Engineer: The target is a response regulator receiver domain from Gulbenkiania.

Target sequence: MSGWSGDGNTGMREEHTLRGASILVVDDDLDILELHKSVLEMEGYAVHTAASGSRALQVLDDIETPDLILLDFRMYDMTGVDFLARLEAEHPQLLDQTPVVFLTGMDSVPPSRAAGFIRKLTDLDRFIELVHEYASRRH

Starting minibinder: DDERIAAKFEFLLQLIERLDRRLERLDPDESEEEVERIRYLIERARRLLVRLRRRFRRARRRRRRRRRR

Predicted starting complex, target first:
Amino acid sequence: MSGWSGDGNTGMREEHTLRGASILVVDDDLDILELHKSVLEMEGYAVHTAASGSRALQVLDDIETPDLILLDFRMYDMTGVDFLARLEAEHPQLLDQTPVVFLTGMDSVPPSRAAGFIRKLTDLDRFIELVHEYASRRH
Amino acid sequence: DDERIAAKFEFLLQLIERLDRRLERLDPDESEEEVERIRYLIERARRLLVRLRRRFRRARRRRRRRRRR
């Protein structure tokens, strides 16, 4: 039996339709943030957003641990390195579970506990492929 | 700055191209809500491109004026 009438969110209909990883996207450009959310939702992800590093830390208190955090490296309130330091202080085991990946215009980022980075000029199809690779790691 | 604007411009162009490809594969009779959502996103991305192109041109003119001084 399907077990689902569609009364709630369709997320219970099939485990395959609920298997999209969850992603927290952090970017202080609201227009770009909403477009990234839309793209990733079309790829099957559950997407949470935050418009600053500080807001992202608050959001993490309110949601289940995401499978991936995508973070613009340079935001108006903090850098990605600053974010990781705050994350370790406020959510000490999160980095063991969830990759953090920076979005940056630079060729490199400072050494950190981030799982990696994606250049902002990366081809969109390649960007989506990389997101899938990162989100498929350790749950 | 110019590099941040260029990255956004490239993202928006590639987004529009990807969304156009997705529209070509959809059955409009079975996917009306998705078709409308995609068209809305394309229109929004195109409007953002216009704004970013204007900002990019102004930024380049200001740098050229400084060099000509």

Analyst: Every structure and outcome here is a computed prediction, not a measurement.

Engineer: The first candidate is Q14H, in the binder's first helix. How does it fare?

Analyst: It ranks worse than the starting design. Q14 lies against target D123 and L124 and hydrogen-bonds to the backbone of L124. With histidine, the model cannot place the binder reliably. A rigid ring may be unable to reach that backbone the way glutamine's flexible amide does.

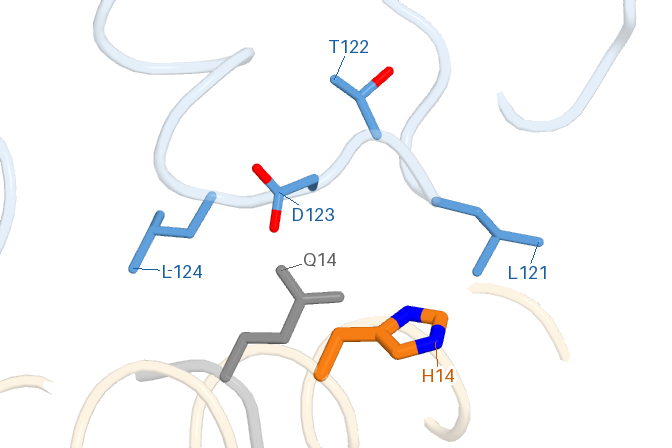
Q14H beside target L121, T122, D123 and L124, with the old side chain in gray, the new one in orange and target residues in blue. Throughout, dashed lines are the polar contacts of just the one model drawn; the text follows the consensus of the predictions, so the two can differ.

Engineer: What about Q14M at the same position?

Analyst: That is predicted to be damaging, and the binder's placement is uncertain. Methionine has roughly glutamine's length and flexibility but no amide, which suggests that filling the space beside target L124 cannot replace the hydrogen bond.

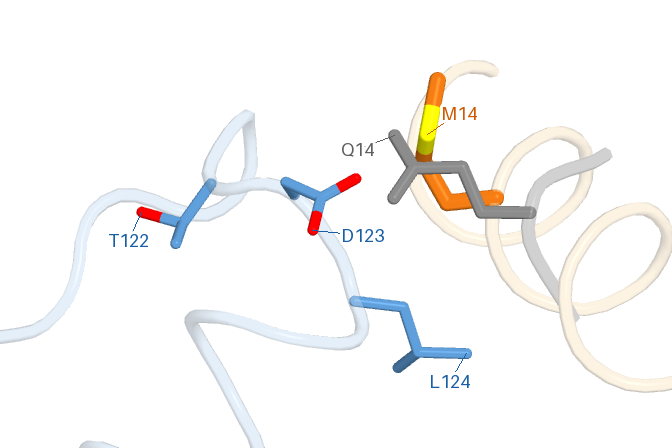
Q14M with target T122, D123 and L124.

Engineer: And K8R, earlier in that helix?

Analyst: It ranks worse. Binder K8 forms a salt bridge with target D29 and rests against I32. Arginine keeps the charge, yet no dependable arrangement emerges. Its broad, polar tip may sit poorly beside the hydrophobic I32, though the contacts don't settle this.

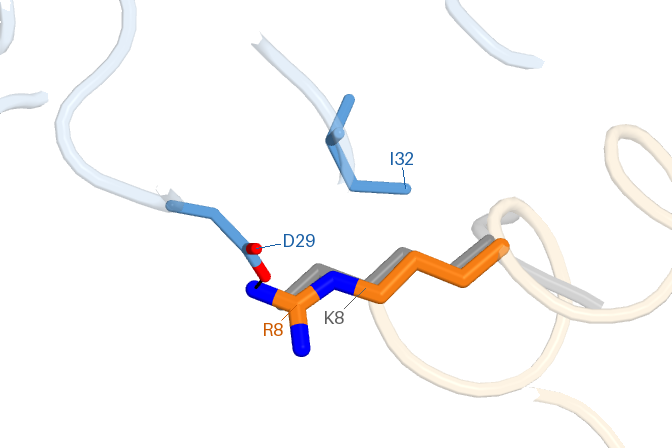
K8R with target D29 and I32.

Engineer: What does L15M do?

Analyst: The prediction is that it's damaging. L15, midway along the first helix, nestles among target L35, V39 and L124. Methionine is also hydrophobic, but leaves the docking in doubt. I infer that this patch suits leucine's compact, branched shape more than a longer, floppier chain.

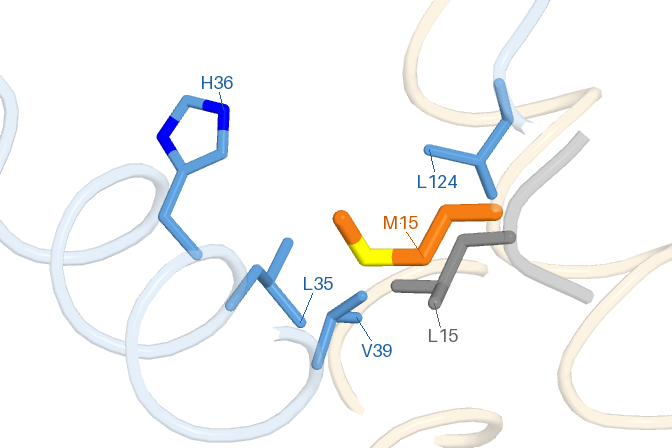
L15M with target L35, H36, V39 and L124.

Engineer: How about I38F, in the binder's second helix?

Analyst: That candidate ranks far worse. I38 makes a hydrophobic contact with target M42, and with phenylalanine there is no trustworthy model of the complex. The ring could be too bulky, either for the space beside M42 or for the fit between the binder's own helices.

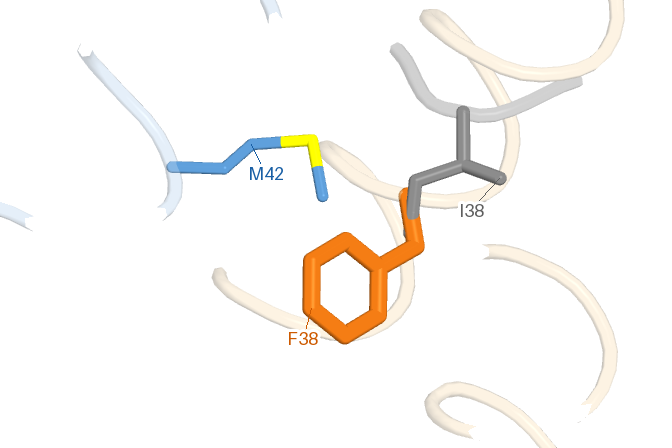
I38F with target M42.

Engineer: Back on the first helix, how does Q14V compare?

Analyst: Worse than the starting design, with the binder's position unresolved. Valine is short, cannot hydrogen-bond through its side chain and is less comfortable in a helix. Taken with histidine and methionine, it points to glutamine's amide reaching the backbone of target L124 as the useful feature.

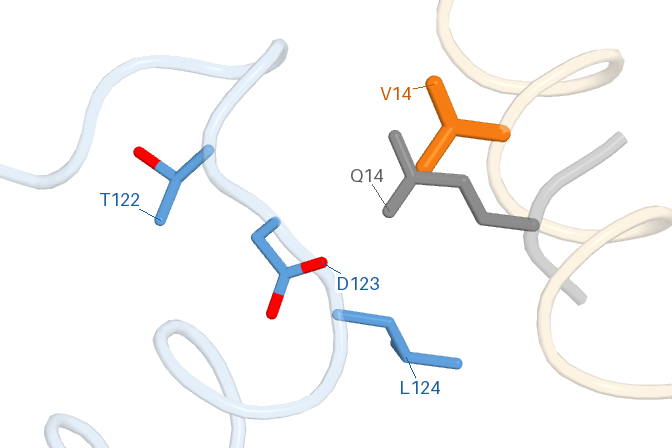
Q14V with target T122, D123 and L124.

Engineer: What happens with L48R in the second helix?

Analyst: It is predicted to be damaging. Binder L48 leans on target D31, so a positive charge might seem a natural partner, but the model finds no convincing way to dock the variant. Leucine's nonpolar surface may matter more here than a possible salt bridge.

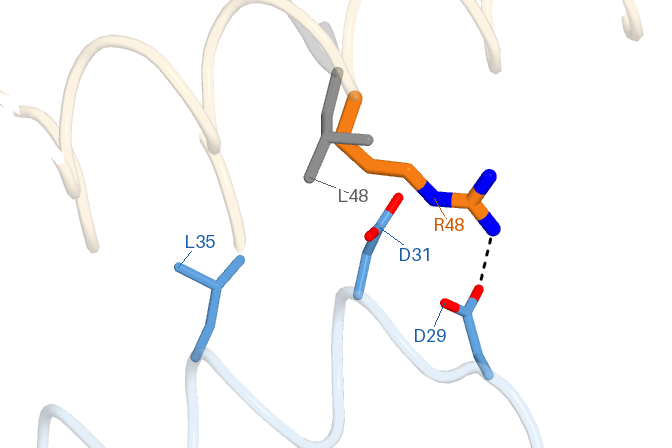
L48R with target D29, D31 and L35.

Engineer: And R44Y, one helical turn earlier?

Analyst: It ranks far worse. Binder R44 makes a salt bridge with target D31 and lies along E34. Tyrosine brings an uncharged ring to that acidic stretch, and the placement becomes unreliable. Losing the complementary charge is a likely cause.

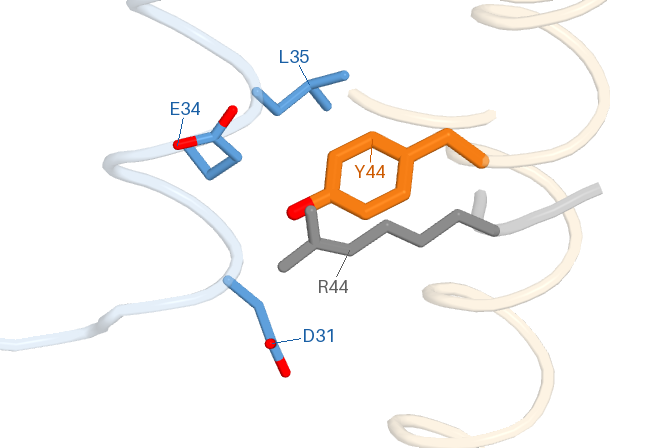
R44Y with target D31, E34 and L35.

Engineer: What is the result for F11A, in the first helix?

Analyst: The edit is predicted to be damaging. Binder F11 sits among target I32, L35, H36 and L124, a largely hydrophobic patch. With alanine, no clear docking is found. A lone methyl group probably covers too little of that surface.

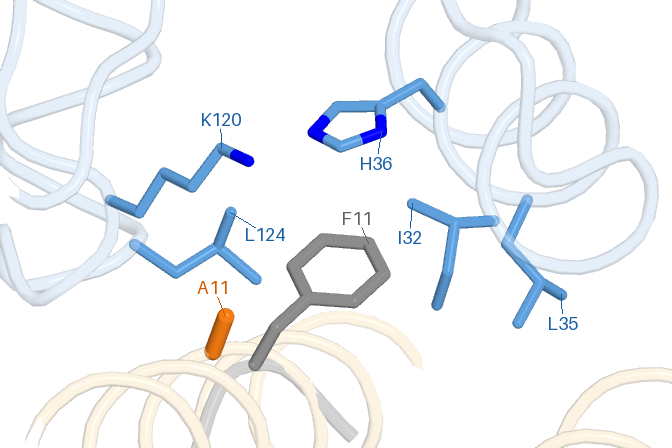
F11A, with the variant laid onto the earlier design's pose, beside target I32, L35, H36, K120 and L124.

Engineer: And its neighbour, with L12R?

Analyst: That one ranks far worse, and its position on the target is uncertain. Binder L12 only grazes target L35, so the lost contact hardly accounts for so large a drop. Arginine may put a charge too near the hydrophobic patch, or disturb the binder's own core.

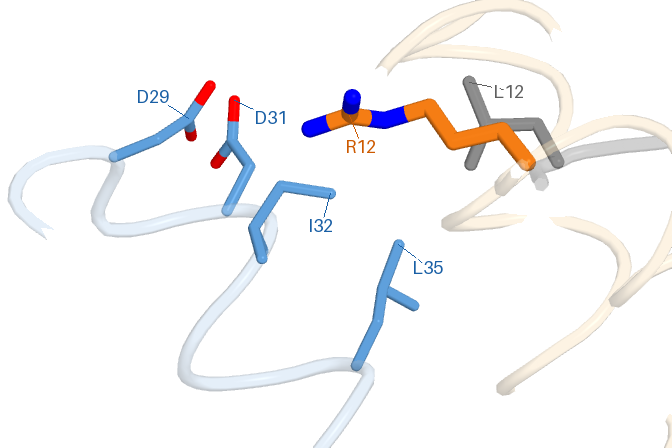
L12R with target D29, D31, I32 and L35.

Engineer: How does R44L do?

Analyst: It is predicted to be strongly damaging, again without a reliable arrangement. Leucine suits a helix, but cannot replace arginine's salt bridge to target D31. With aromatic and aliphatic replacements both faring so poorly, the charge at binder position 44 looks important.

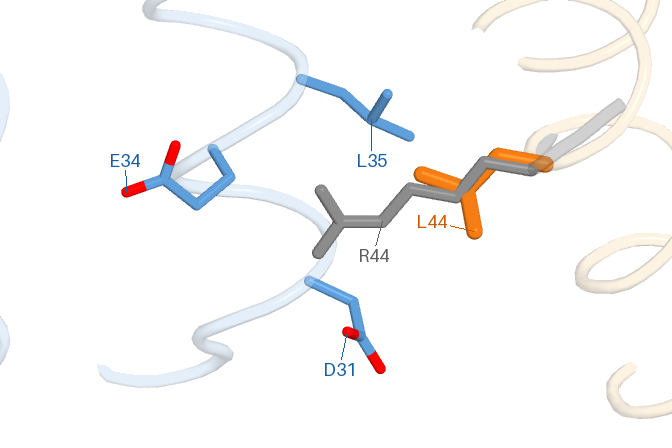
R44L, with the variant laid onto the earlier design's pose, beside target D31, E34 and L35.

Engineer: What do the predictions say about K8Y?

Analyst: It ranks far better and becomes the current lead. The lysine's salt bridge to target D29 goes, while the tyrosine keeps contact with I32 and also reaches L35, H36 and K120. An aromatic ring plausibly covers this patch better than either lysine or arginine.

The binder also shifts on the target. Its R4 gains a salt bridge to target D27, its F11 trades target I32 and H36 for V39 and D123, and its E10 leaves target L121. The gain may therefore come from the new seating as well as from the ring itself.

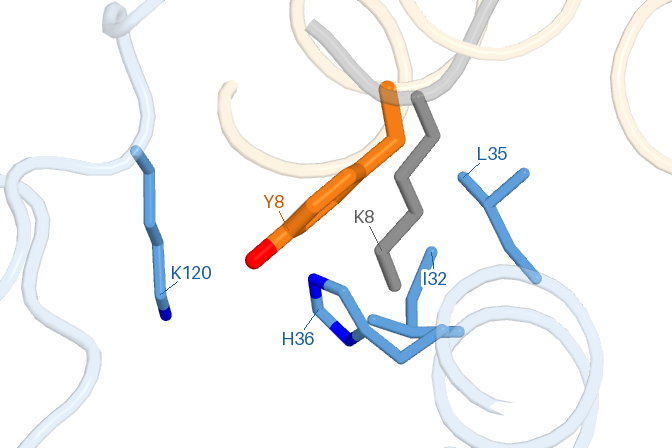
K8Y, with the old binder laid onto the new pose, beside target I32, L35, H36 and K120.

Engineer: With Y8 carried forward, what does R37S do in the second helix?

Analyst: It ranks far worse than the current lead. Binder R37 hydrogen-bonds to the backbone of target E41, whereas serine makes no lasting contact, presumably because it is too short. Other binder residues lose ground too: R4 its salt bridge to target D27, R22 its packing against M42, and R44 its packing against E34. That suggests R37 helps steady the whole interface.

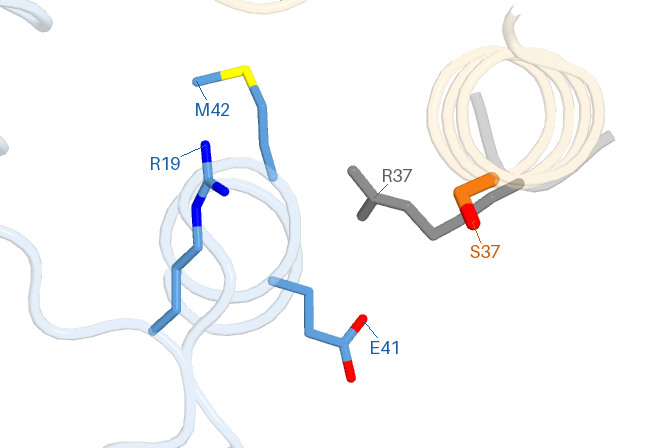
R37S with target R19, E41 and M42.

Engineer: And F11L, on the design carrying Y8?

Analyst: It is predicted to be advantageous, and this candidate takes over as the current lead. In the shifted arrangement, binder F11 touches target L35, V39, D123, L124 and F127. Leucine keeps only L35 and L124, so the amount of contact doesn't explain the gain. It may fit more easily beside the binder's Y8 while still supplying the hydrophobic bulk alanine lacks. Alanine was tried alongside K8, though, so that comparison is imperfect.

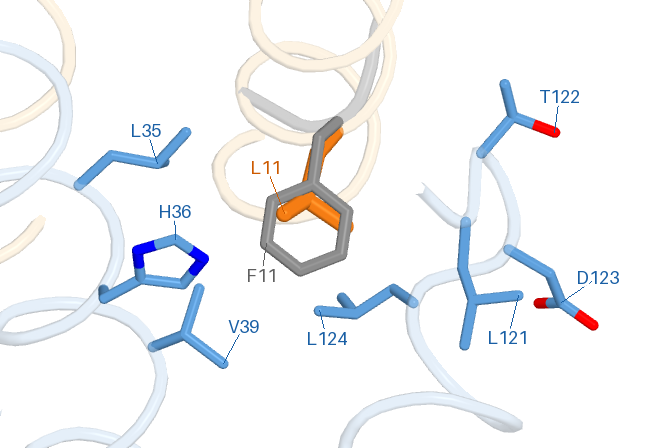
F11L with target L35, H36, V39, L121, T122, D123 and L124.

Engineer: Keeping Y8 and L11, what about A45M in the second helix?

Analyst: It ranks far worse. Binder A45 has no persistent contact with the target, while methionine reaches target S38. Binder L15 also gains contact with target L124 and binder R44 a salt bridge to E34, while binder L48 loses touch with E34. These changes don't explain such a fall. One possibility is that the larger side chain wedges the helix out of its preferred position.

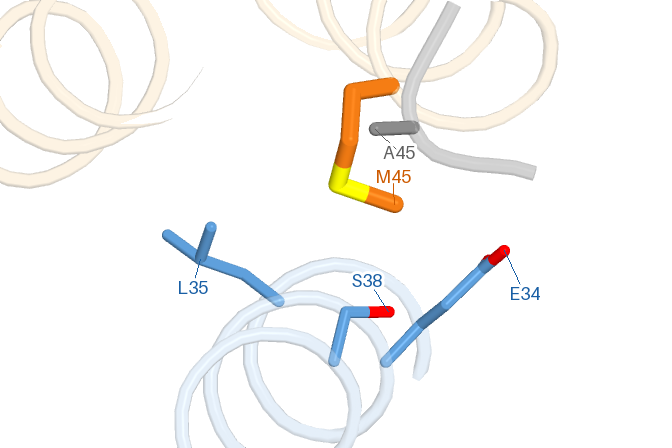
A45M with target E34, L35 and S38.

Engineer: And R55K, further along that helix?

Analyst: The edit is predicted to be damaging. Lysine keeps the salt bridges that binder R55 makes with target D29 and D31, but binder R4 loses those to target D27 and D72. Arginine's reach and geometry may hold the binder in a way that lets R4 engage, so matching the charge appears insufficient.

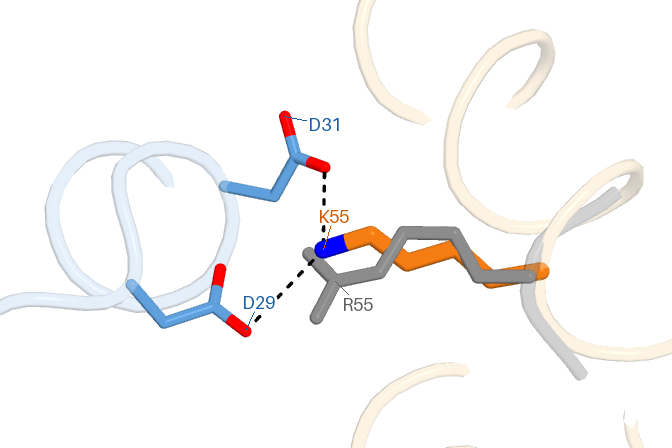
R55K with target D29 and D31.

Engineer: Which design comes out best overall?

Analyst: The one carrying K8Y and F11L. It ranks far better than the start and its interface is predicted with confidence, although whether it really binds is unknown.

Final sequence: DDERIAAYFELLLQLIERLDRRLERLDPDESEEEVERIRYLIERARRLLVRLRRRFRRARRRRRRRRRR

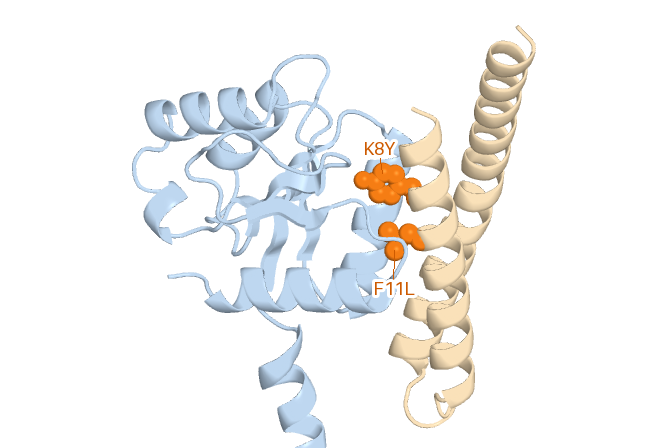
The whole final complex, with the target in pale blue, the binder in pale orange and the side chains that differ from the start as orange spheres.

Engineer: So what does this target want from a binder?

Analyst: The predictions favor a well-fitted hydrophobic centre, supplied mainly by the first helix. That means an aromatic tyrosine at binder position 8 against target I32, L35 and H36, with leucines at 11, 12 and 15 covering target L35, V39, M42 and L124 between them. Binder L19 and L41 add contact with target M42, and L48 lies over target D31, E34 and L35.

Around that centre, they favor polar side chains long enough to reach the target's backbone: binder Q14 to target T122 and L124, and binder R37 to target E41. They also favor arginines facing the acidic rim, with binder R44 by target E34 and E41, R55 by D29 and D31, and R4 by D27 and D72. Binder R18, R22 and R51 form further salt bridges, though neither they nor R4 were varied.

The predictions argue against added bulk at binder positions 38 and 45, positive charge at 12 and 48, shrinking 11 to alanine or 37 to serine, and removing the amide at 14 or the charge at 44. Even the conservative edits K8R, L15M and R55K rank worse, so the modelled interface seems to depend on side-chain shape as well as on charge and hydrophobicity.